Q: How can a binder satisfy an exposed strand's backbone, cover the aromatic rings along it and accommodate polar and charged neighbours? That is the problem this site poses on a glycosyltransferase family 2 protein from Erysipelotrichaceae.

The target sequence, possibly a single domain, is: MALSESGVSVLIPAYNAADYIDKTLQSVIDQQYDDYEIVIVDDGSSDTTIRVIESWKKRYPQKFIIKTQKNSGVSATRNTLLSLARKKYFTFLDSDDYLDN

The starting 94-residue minibinder is: MIKKFEEFLKELIKKNPKYLDKIKVVKYKDKSGKTEIAVDVEDFLKLMILFYEENKDEIDEELKKLGLEELSKKEVLNLLATEMYKELQERAKQ

The predicted pose of the binder on its target:
Amino acid sequence: MALSESGVSVLIPAYNAADYIDKTLQSVIDQQYDDYEIVIVDDGSSDTTIRVIESWKKRYPQKFIIKTQKNSGVSATRNTLLSLARKKYFTFLDSDDYLDN
Amino acid sequence: MIKKFEEFLKELIKKNPKYLDKIKVVKYKDKSGKTEIAVDVEDFLKLMILFYEENKDEIDEELKKLGLEELSKKEVLNLLATEMYKELQERAKQ
Repeated sequence: MALSESGVSVLIPAYNAADYIDKTLQSVIDQQYDDYEIVIVDDGSSDTTIRVIESWKKRYPQKFIIKTQKNSGVSATRNTLLSLARKKYFTFLDSDDYLDN
Repeated sequence: MIKKFEEFLKELIKKNPKYLDKIKVVKYKDKSGKTEIAVDVEDFLKLMILFYEENKDEIDEELKKLGLEELSKKEVLNLLATEMYKELQERAKQ
């Protein structure tokens, strides 16, 4: 598998994040830099987190990679995120954090 | 016991800075002035595996000491990756 020669994979672990993940995702979308992808791994949420992130993928299908896994903890989730990254660089962003404009 | 192992990994990483020294990291500041990092995926994965392989005996000894032999290699690597990323973040603040 060949990685992209540039760009950033924004890696977001999500677990029961339905109440706050919209602000997090909006902050990434609002960035002026556009050579990025958003990778989200849902770590087996019991709330509507999956429904929320799927609605974002519908709006920006080329920007999102989404995977669900059985609850395995944040360290396992972060490594799943790394395995899905397709850009040259990565950064972690927690689902309850956001990038200022 | 997991927390103690995480602290062991943190100290082992600090004791062996050469691995993280080789990972390409780009620093940037968000609008609030908070320092963020972007880490080269290939460097990070390669140096994580190399760190594990070259320090496997010391890691295995600590797992045994803490009664954590049940952790799989994958679970150990997950913990190592987390501590390596945290250290890269800390370096970026300096």

A: The structures are computed, so every effect on binding is a prediction rather than a measurement. Initially, the binder's second strand pairs with the target strand around F90 and T91, while its third and fourth helices meet the aromatic rings and an adjacent target helix.

Q: What does F44A do in the binder's third helix?

A: It is predicted to be severely damaging. The binder's ring rests against target L82 and F90, and without it no reliable complex emerges. Alanine probably leaves that hydrophobic patch uncovered.

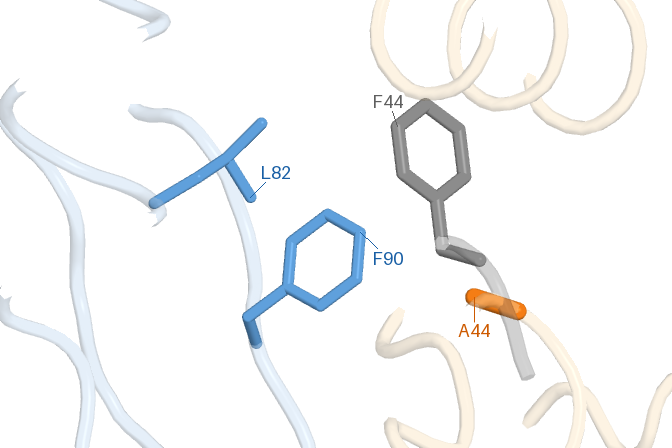
F44A is shown by target L82 and F90, with the old side chain gray, the new one orange and target residues blue. The close-ups each come from a single predicted structure, whose polar contacts are dashed; a bond that most other predictions lack is treated as absent in the text.

Q: How about Y28L/V39K/V41Y/T82Q?

A: Predicted affinity is far lower, and the binder's placement is uncertain. Binder V39 and V41 originally make backbone hydrogen bonds to the target and contact its F90. A buried lysine or bulky tyrosine could disrupt this, though neither is tested alone.

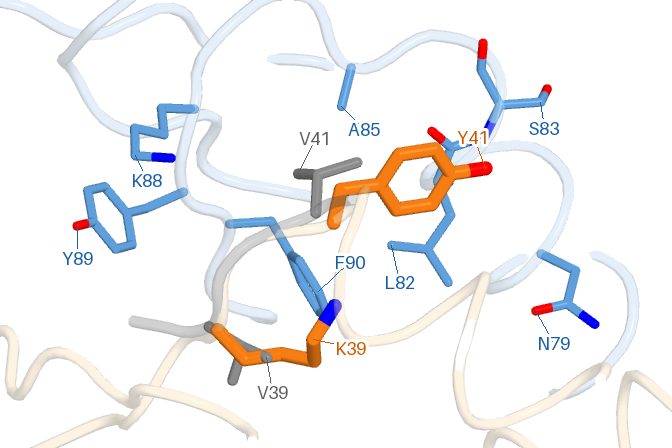
V41Y and V39K are overlaid on the earlier pose near target K88, Y89 and F90.

Q: And S32N/V39W/F44W/N78V?

A: This candidate is predicted to be strongly deleterious, with no dependable binding geometry. Two tryptophans may crowd target F90, and valine cannot reproduce binder N78's side-chain hydrogen bond to target N79.

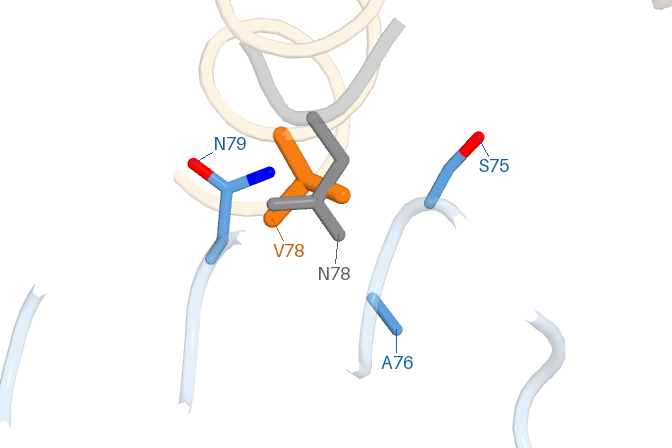
N78V appears beside target S75, A76 and N79.

Q: What about N78A alone, in the fourth helix?

A: It is predicted to be advantageous and becomes the current lead. Alanine gives up the hydrogen bond to target N79 and contact with A76, but stays against S75 and N79. Binder V26 also gains contact with target L3. Perhaps the original bond does not repay the cost of stripping water from the amide.

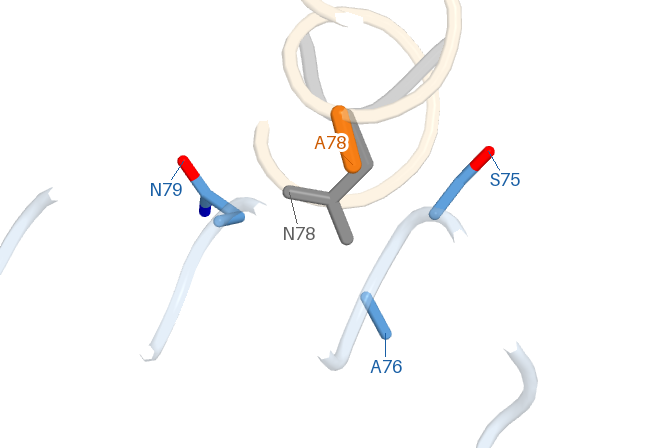
N78A faces target S75, A76 and N79.

Q: Building on that, what does V26S/E36N/A38L/Y85F do?

A: The modelled interaction gets much weaker. Binder F85 still covers target F90 and F92 but, lacking a hydroxyl, loses hydrogen bonds to T91 and the F92 backbone. Target Y89 also loses its packing with binder residue 26 and its bond to binder K24. Any of these losses could contribute.

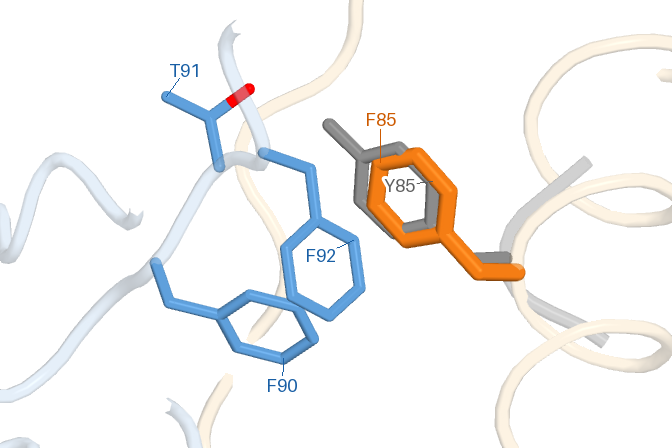
Y85F is drawn with target F90, T91 and F92.

Q: How does S32V/I37V/D40L/F44D fare?

A: It is predicted to be highly damaging, and the binder cannot be placed reliably. D40L removes the charge that pairs with target K88, while F44D brings a carboxylate to hydrophobic target L82 and F90, probably a costly mismatch.

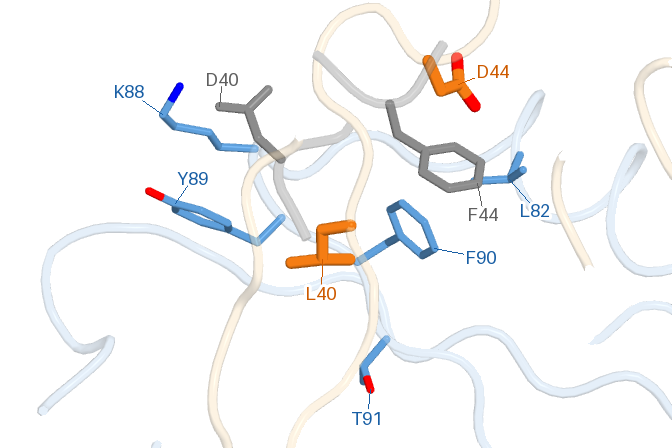
D40L and F44D are superimposed on the earlier pose near target L82, K88 and F90.

Q: What happens with A38E, in the second strand?

A: Predicted affinity is lower. Glutamate keeps alanine's contact with target Y89 and reaches target V8, but these largely nonpolar neighbours may compensate poorly for burying a charge.

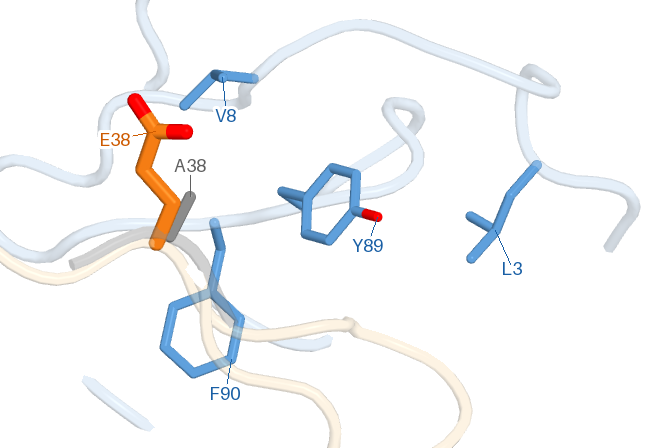
A38E is shown among target L3, V8, Y89 and F90.

Q: And the nearby swap D40E?

A: The modelled interaction gets weaker. Both the salt bridge to target K88 and the packing against Y89 survive, so the contacts offer no clear explanation.

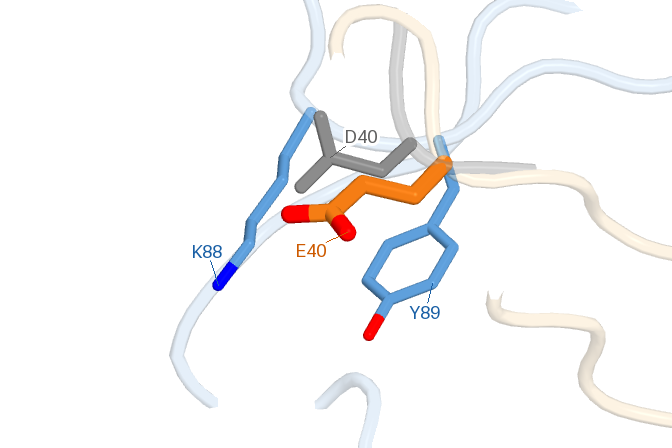
D40E sits beside target K88 and Y89.

Q: What comes of K24R/K27H/A38N/D40Q?

A: The combination is predicted to be deleterious. Binder residue 24 loses its hydrogen bond to target Y89 and puts positive charge near target K88, while D40Q removes that lysine's salt bridge. Repulsion may therefore contribute.

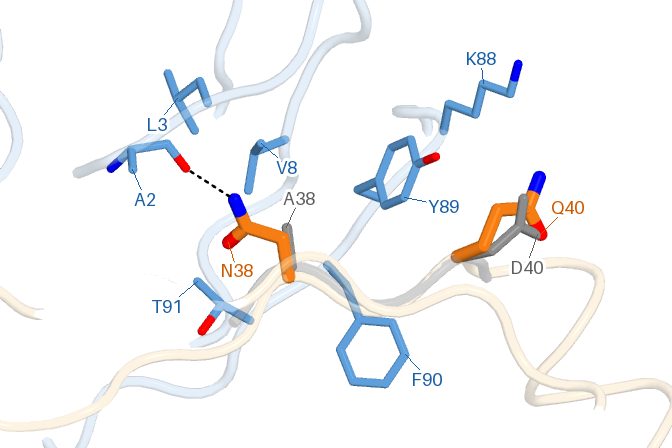
A38N and D40Q appear with target V8, K88 and Y89.

Q: What about K31P/F44A/K74V/T82I?

A: Predicted affinity is much lower. The binder shifts, and its residue 82 trades a hydrogen bond to target S75 for packing against target R78, L82 and F92. Binder A44 only grazes target F90, a likely liability given the result for F44A alone.

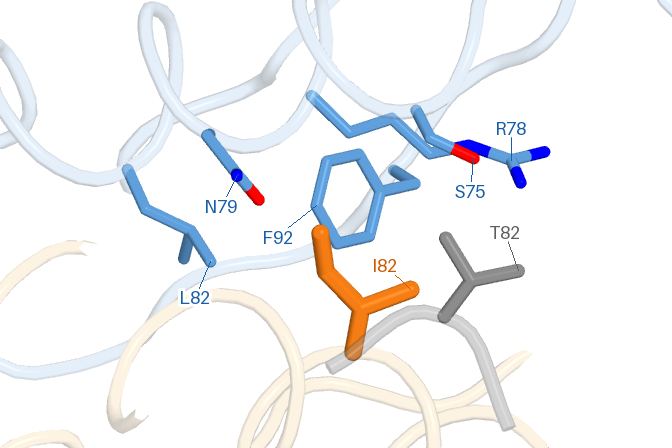
T82I is drawn with target S75, R78, L82 and F92.

Q: Does the charge reversal D30K, in the first strand, matter?

A: It is predicted to be neutral, so the current lead stays. Lysine removes a like-charge pairing with target D100 but only brushes that loop, perhaps too loosely to matter.

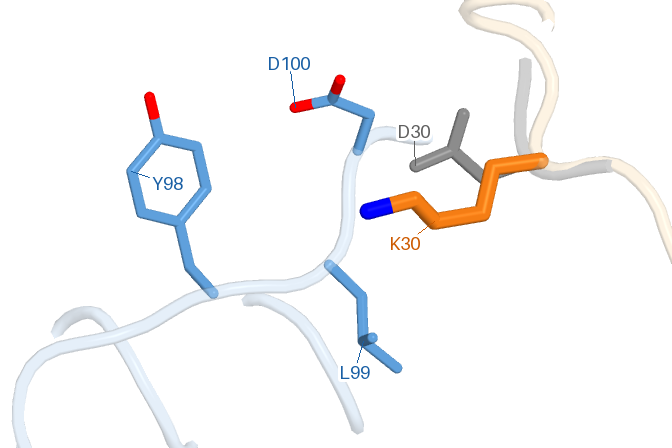
D30K lies near target Y98, L99 and D100.

Q: How does K24N/D40S/L45V/A78S compare?

A: The modelled interaction is weaker. Binder S78 restores a hydrogen bond to target N79, but the salt bridge to target K88 disappears, as does binder Y85's bond to target T91. Their separate effects are unresolved.

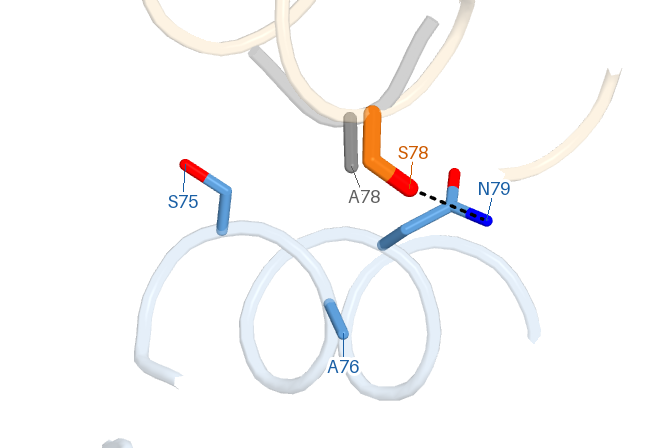
A78S is shown against target S75, A76 and N79.

Q: And K31G/V41T/A81L/T82D?

A: Predicted affinity is higher, making this the current lead. Binder G31 forms a backbone hydrogen bond with target Y98, and binder T41 adds bonds to the backbone of target K87 and K88. In the fourth helix, L81 reaches target N79, L82 and F92, where alanine hardly made contact, and binder D82 pairs with target R78. Hydrogen bonds to target Y89 and T91 are lost, but the gains together apparently outweigh that.

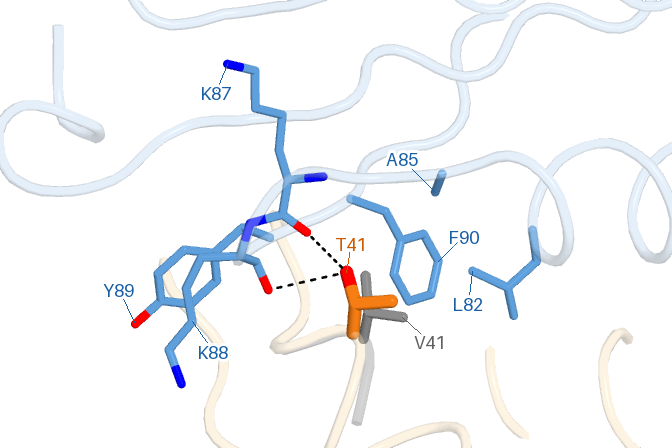
V41T appears beside target K87, K88 and F90.

Q: What does V39A do in the second strand?

A: It is predicted to be very damaging. The backbone bond and contact with target F90 both persist, so no missing partner explains it. Valine may fill the space better, and its branched side chain generally favors strands.

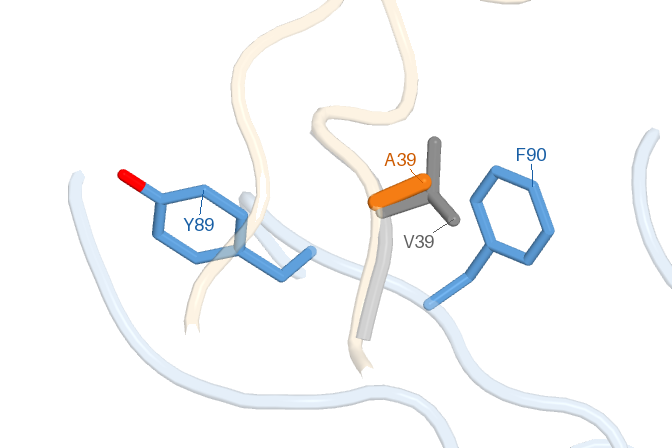
V39A is drawn with target Y89 and F90.

Q: And L79F, in the binder's fourth helix?

A: The modelled interaction gets far weaker, with no trustworthy arrangement of the pair. The leucine only skims target S75, so the cause is unclear; a ring might disturb the binder's own packing.

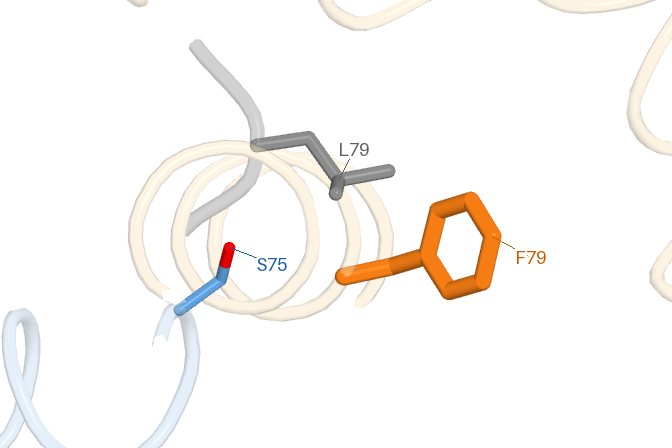
L79F is overlaid on the earlier pose beside target S75.

Q: What follows from E36K/D40N/M48R/I49L?

A: This candidate is predicted to be beneficial and becomes the current lead. E36K turns a like-charge encounter with target D97 into a salt bridge, and binder R48 hydrogen-bonds to target N79. Binder N40 gives up the bridge to target K88 while staying against Y89, and binder L49 makes no lasting target contact. The new polar pairs plausibly compensate, though no swap is isolated.

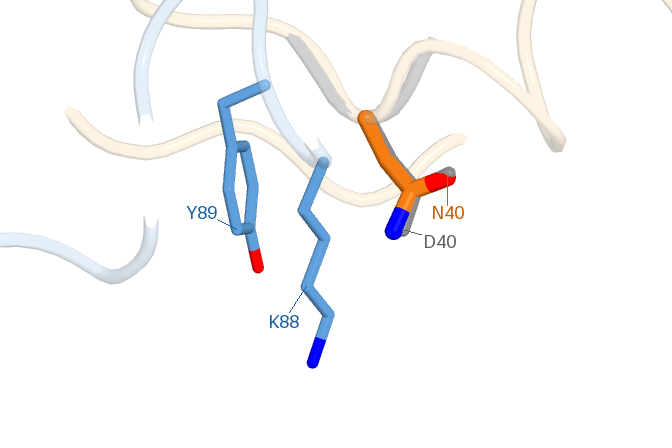
D40N is shown next to target K88 and Y89.

Q: How about K36F/A78G/L79I/Y85K?

A: Predicted affinity is lower. The bridge to target D97 goes, and binder G78 scarcely meets the target helix. Y85K loses contact with target F90 and the bond to F92's backbone, and may also repel target R78.

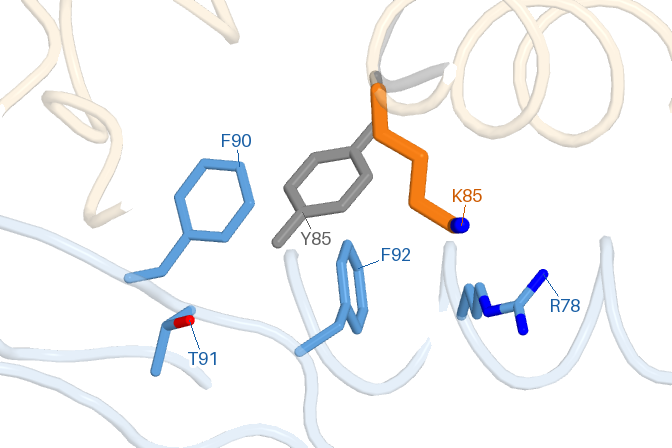
Y85K appears among target R78, F90, T91 and F92.

Q: What does L45M/A78F/L81M/D82N do?

A: It is predicted to be deleterious. Binder N82 hydrogen-bonds to target S75, as aspartate does in the current lead, but cannot form the salt bridge to target R78. Binder M81 loses target L82, and binder F78 loses target S75. Both charge and shape may matter.

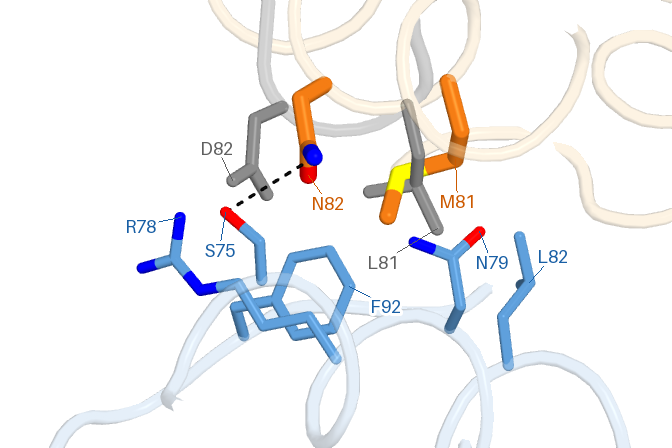
L81M and D82N are drawn with target S75, R78, L82 and F92.

Q: And V26I, in the first strand?

A: The swap is predicted to be tolerated, with essentially no change, and is not kept. Either side chain rests on target Y89, so the extra carbon seems to add little.

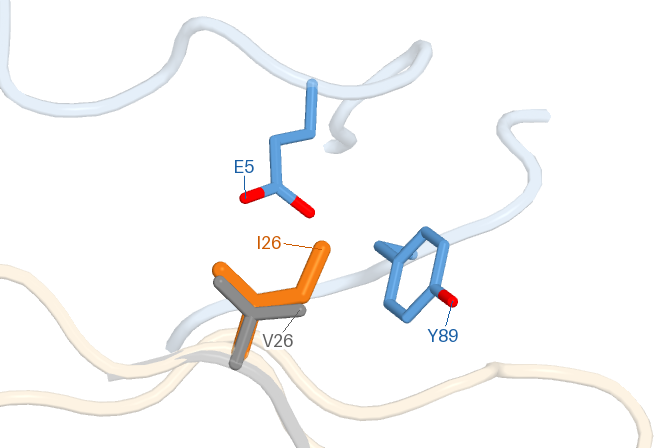
V26I is shown near target E5 and Y89.

Q: Which design comes out best overall?

A: The one combining N78A, K31G/V41T/A81L/T82D and E36K/D40N/M48R/I49L. Its predicted affinity is far higher than the starting design's, and its interface is modelled with confidence.

Its sequence is: MIKKFEEFLKELIKKNPKYLDKIKVVKYKDGSGKTKIAVNTEDFLKLRLLFYEENKDEIDEELKKLGLEELSKKEVLALLLDEMYKELQERAKQ

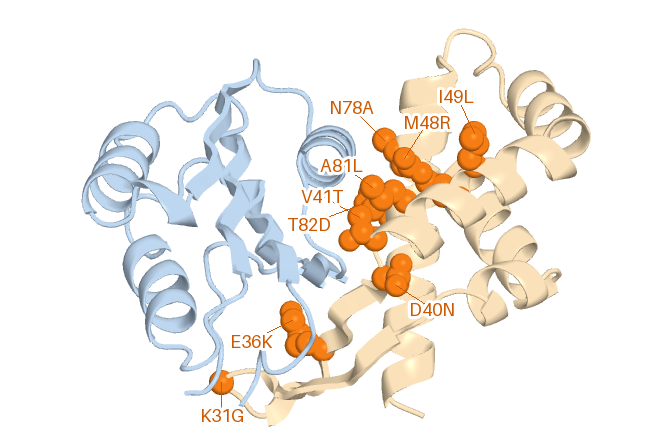
The whole final complex shows the target in pale blue and the binder in pale orange, with side chains that differ from the start as orange spheres.

Q: What does this target want from a binder?

A: The predictions favor backbone pairing through binder positions 37, 39 and 41, with hydrophobic cover over target L82, F90 and F92. Single swaps support an aromatic F44, a branched V39 and a small, nonpolar A78 on the binder. Evidence from grouped swaps is less specific, but suggests leucine at binder position 81, tyrosine at 85 for both ring and hydroxyl, and threonine at 41 and glycine at 31 for bonds to the target backbone.

Around that core, the favored design pairs binder D82 with target R78, binder K36 with target D97, and binder R48 with target N79. The predictions argue against alanine at binder positions 39 or 44, glutamate at 38 or 40, and phenylalanine at 79. Less directly, they also discourage charged or oversized side chains against target F90.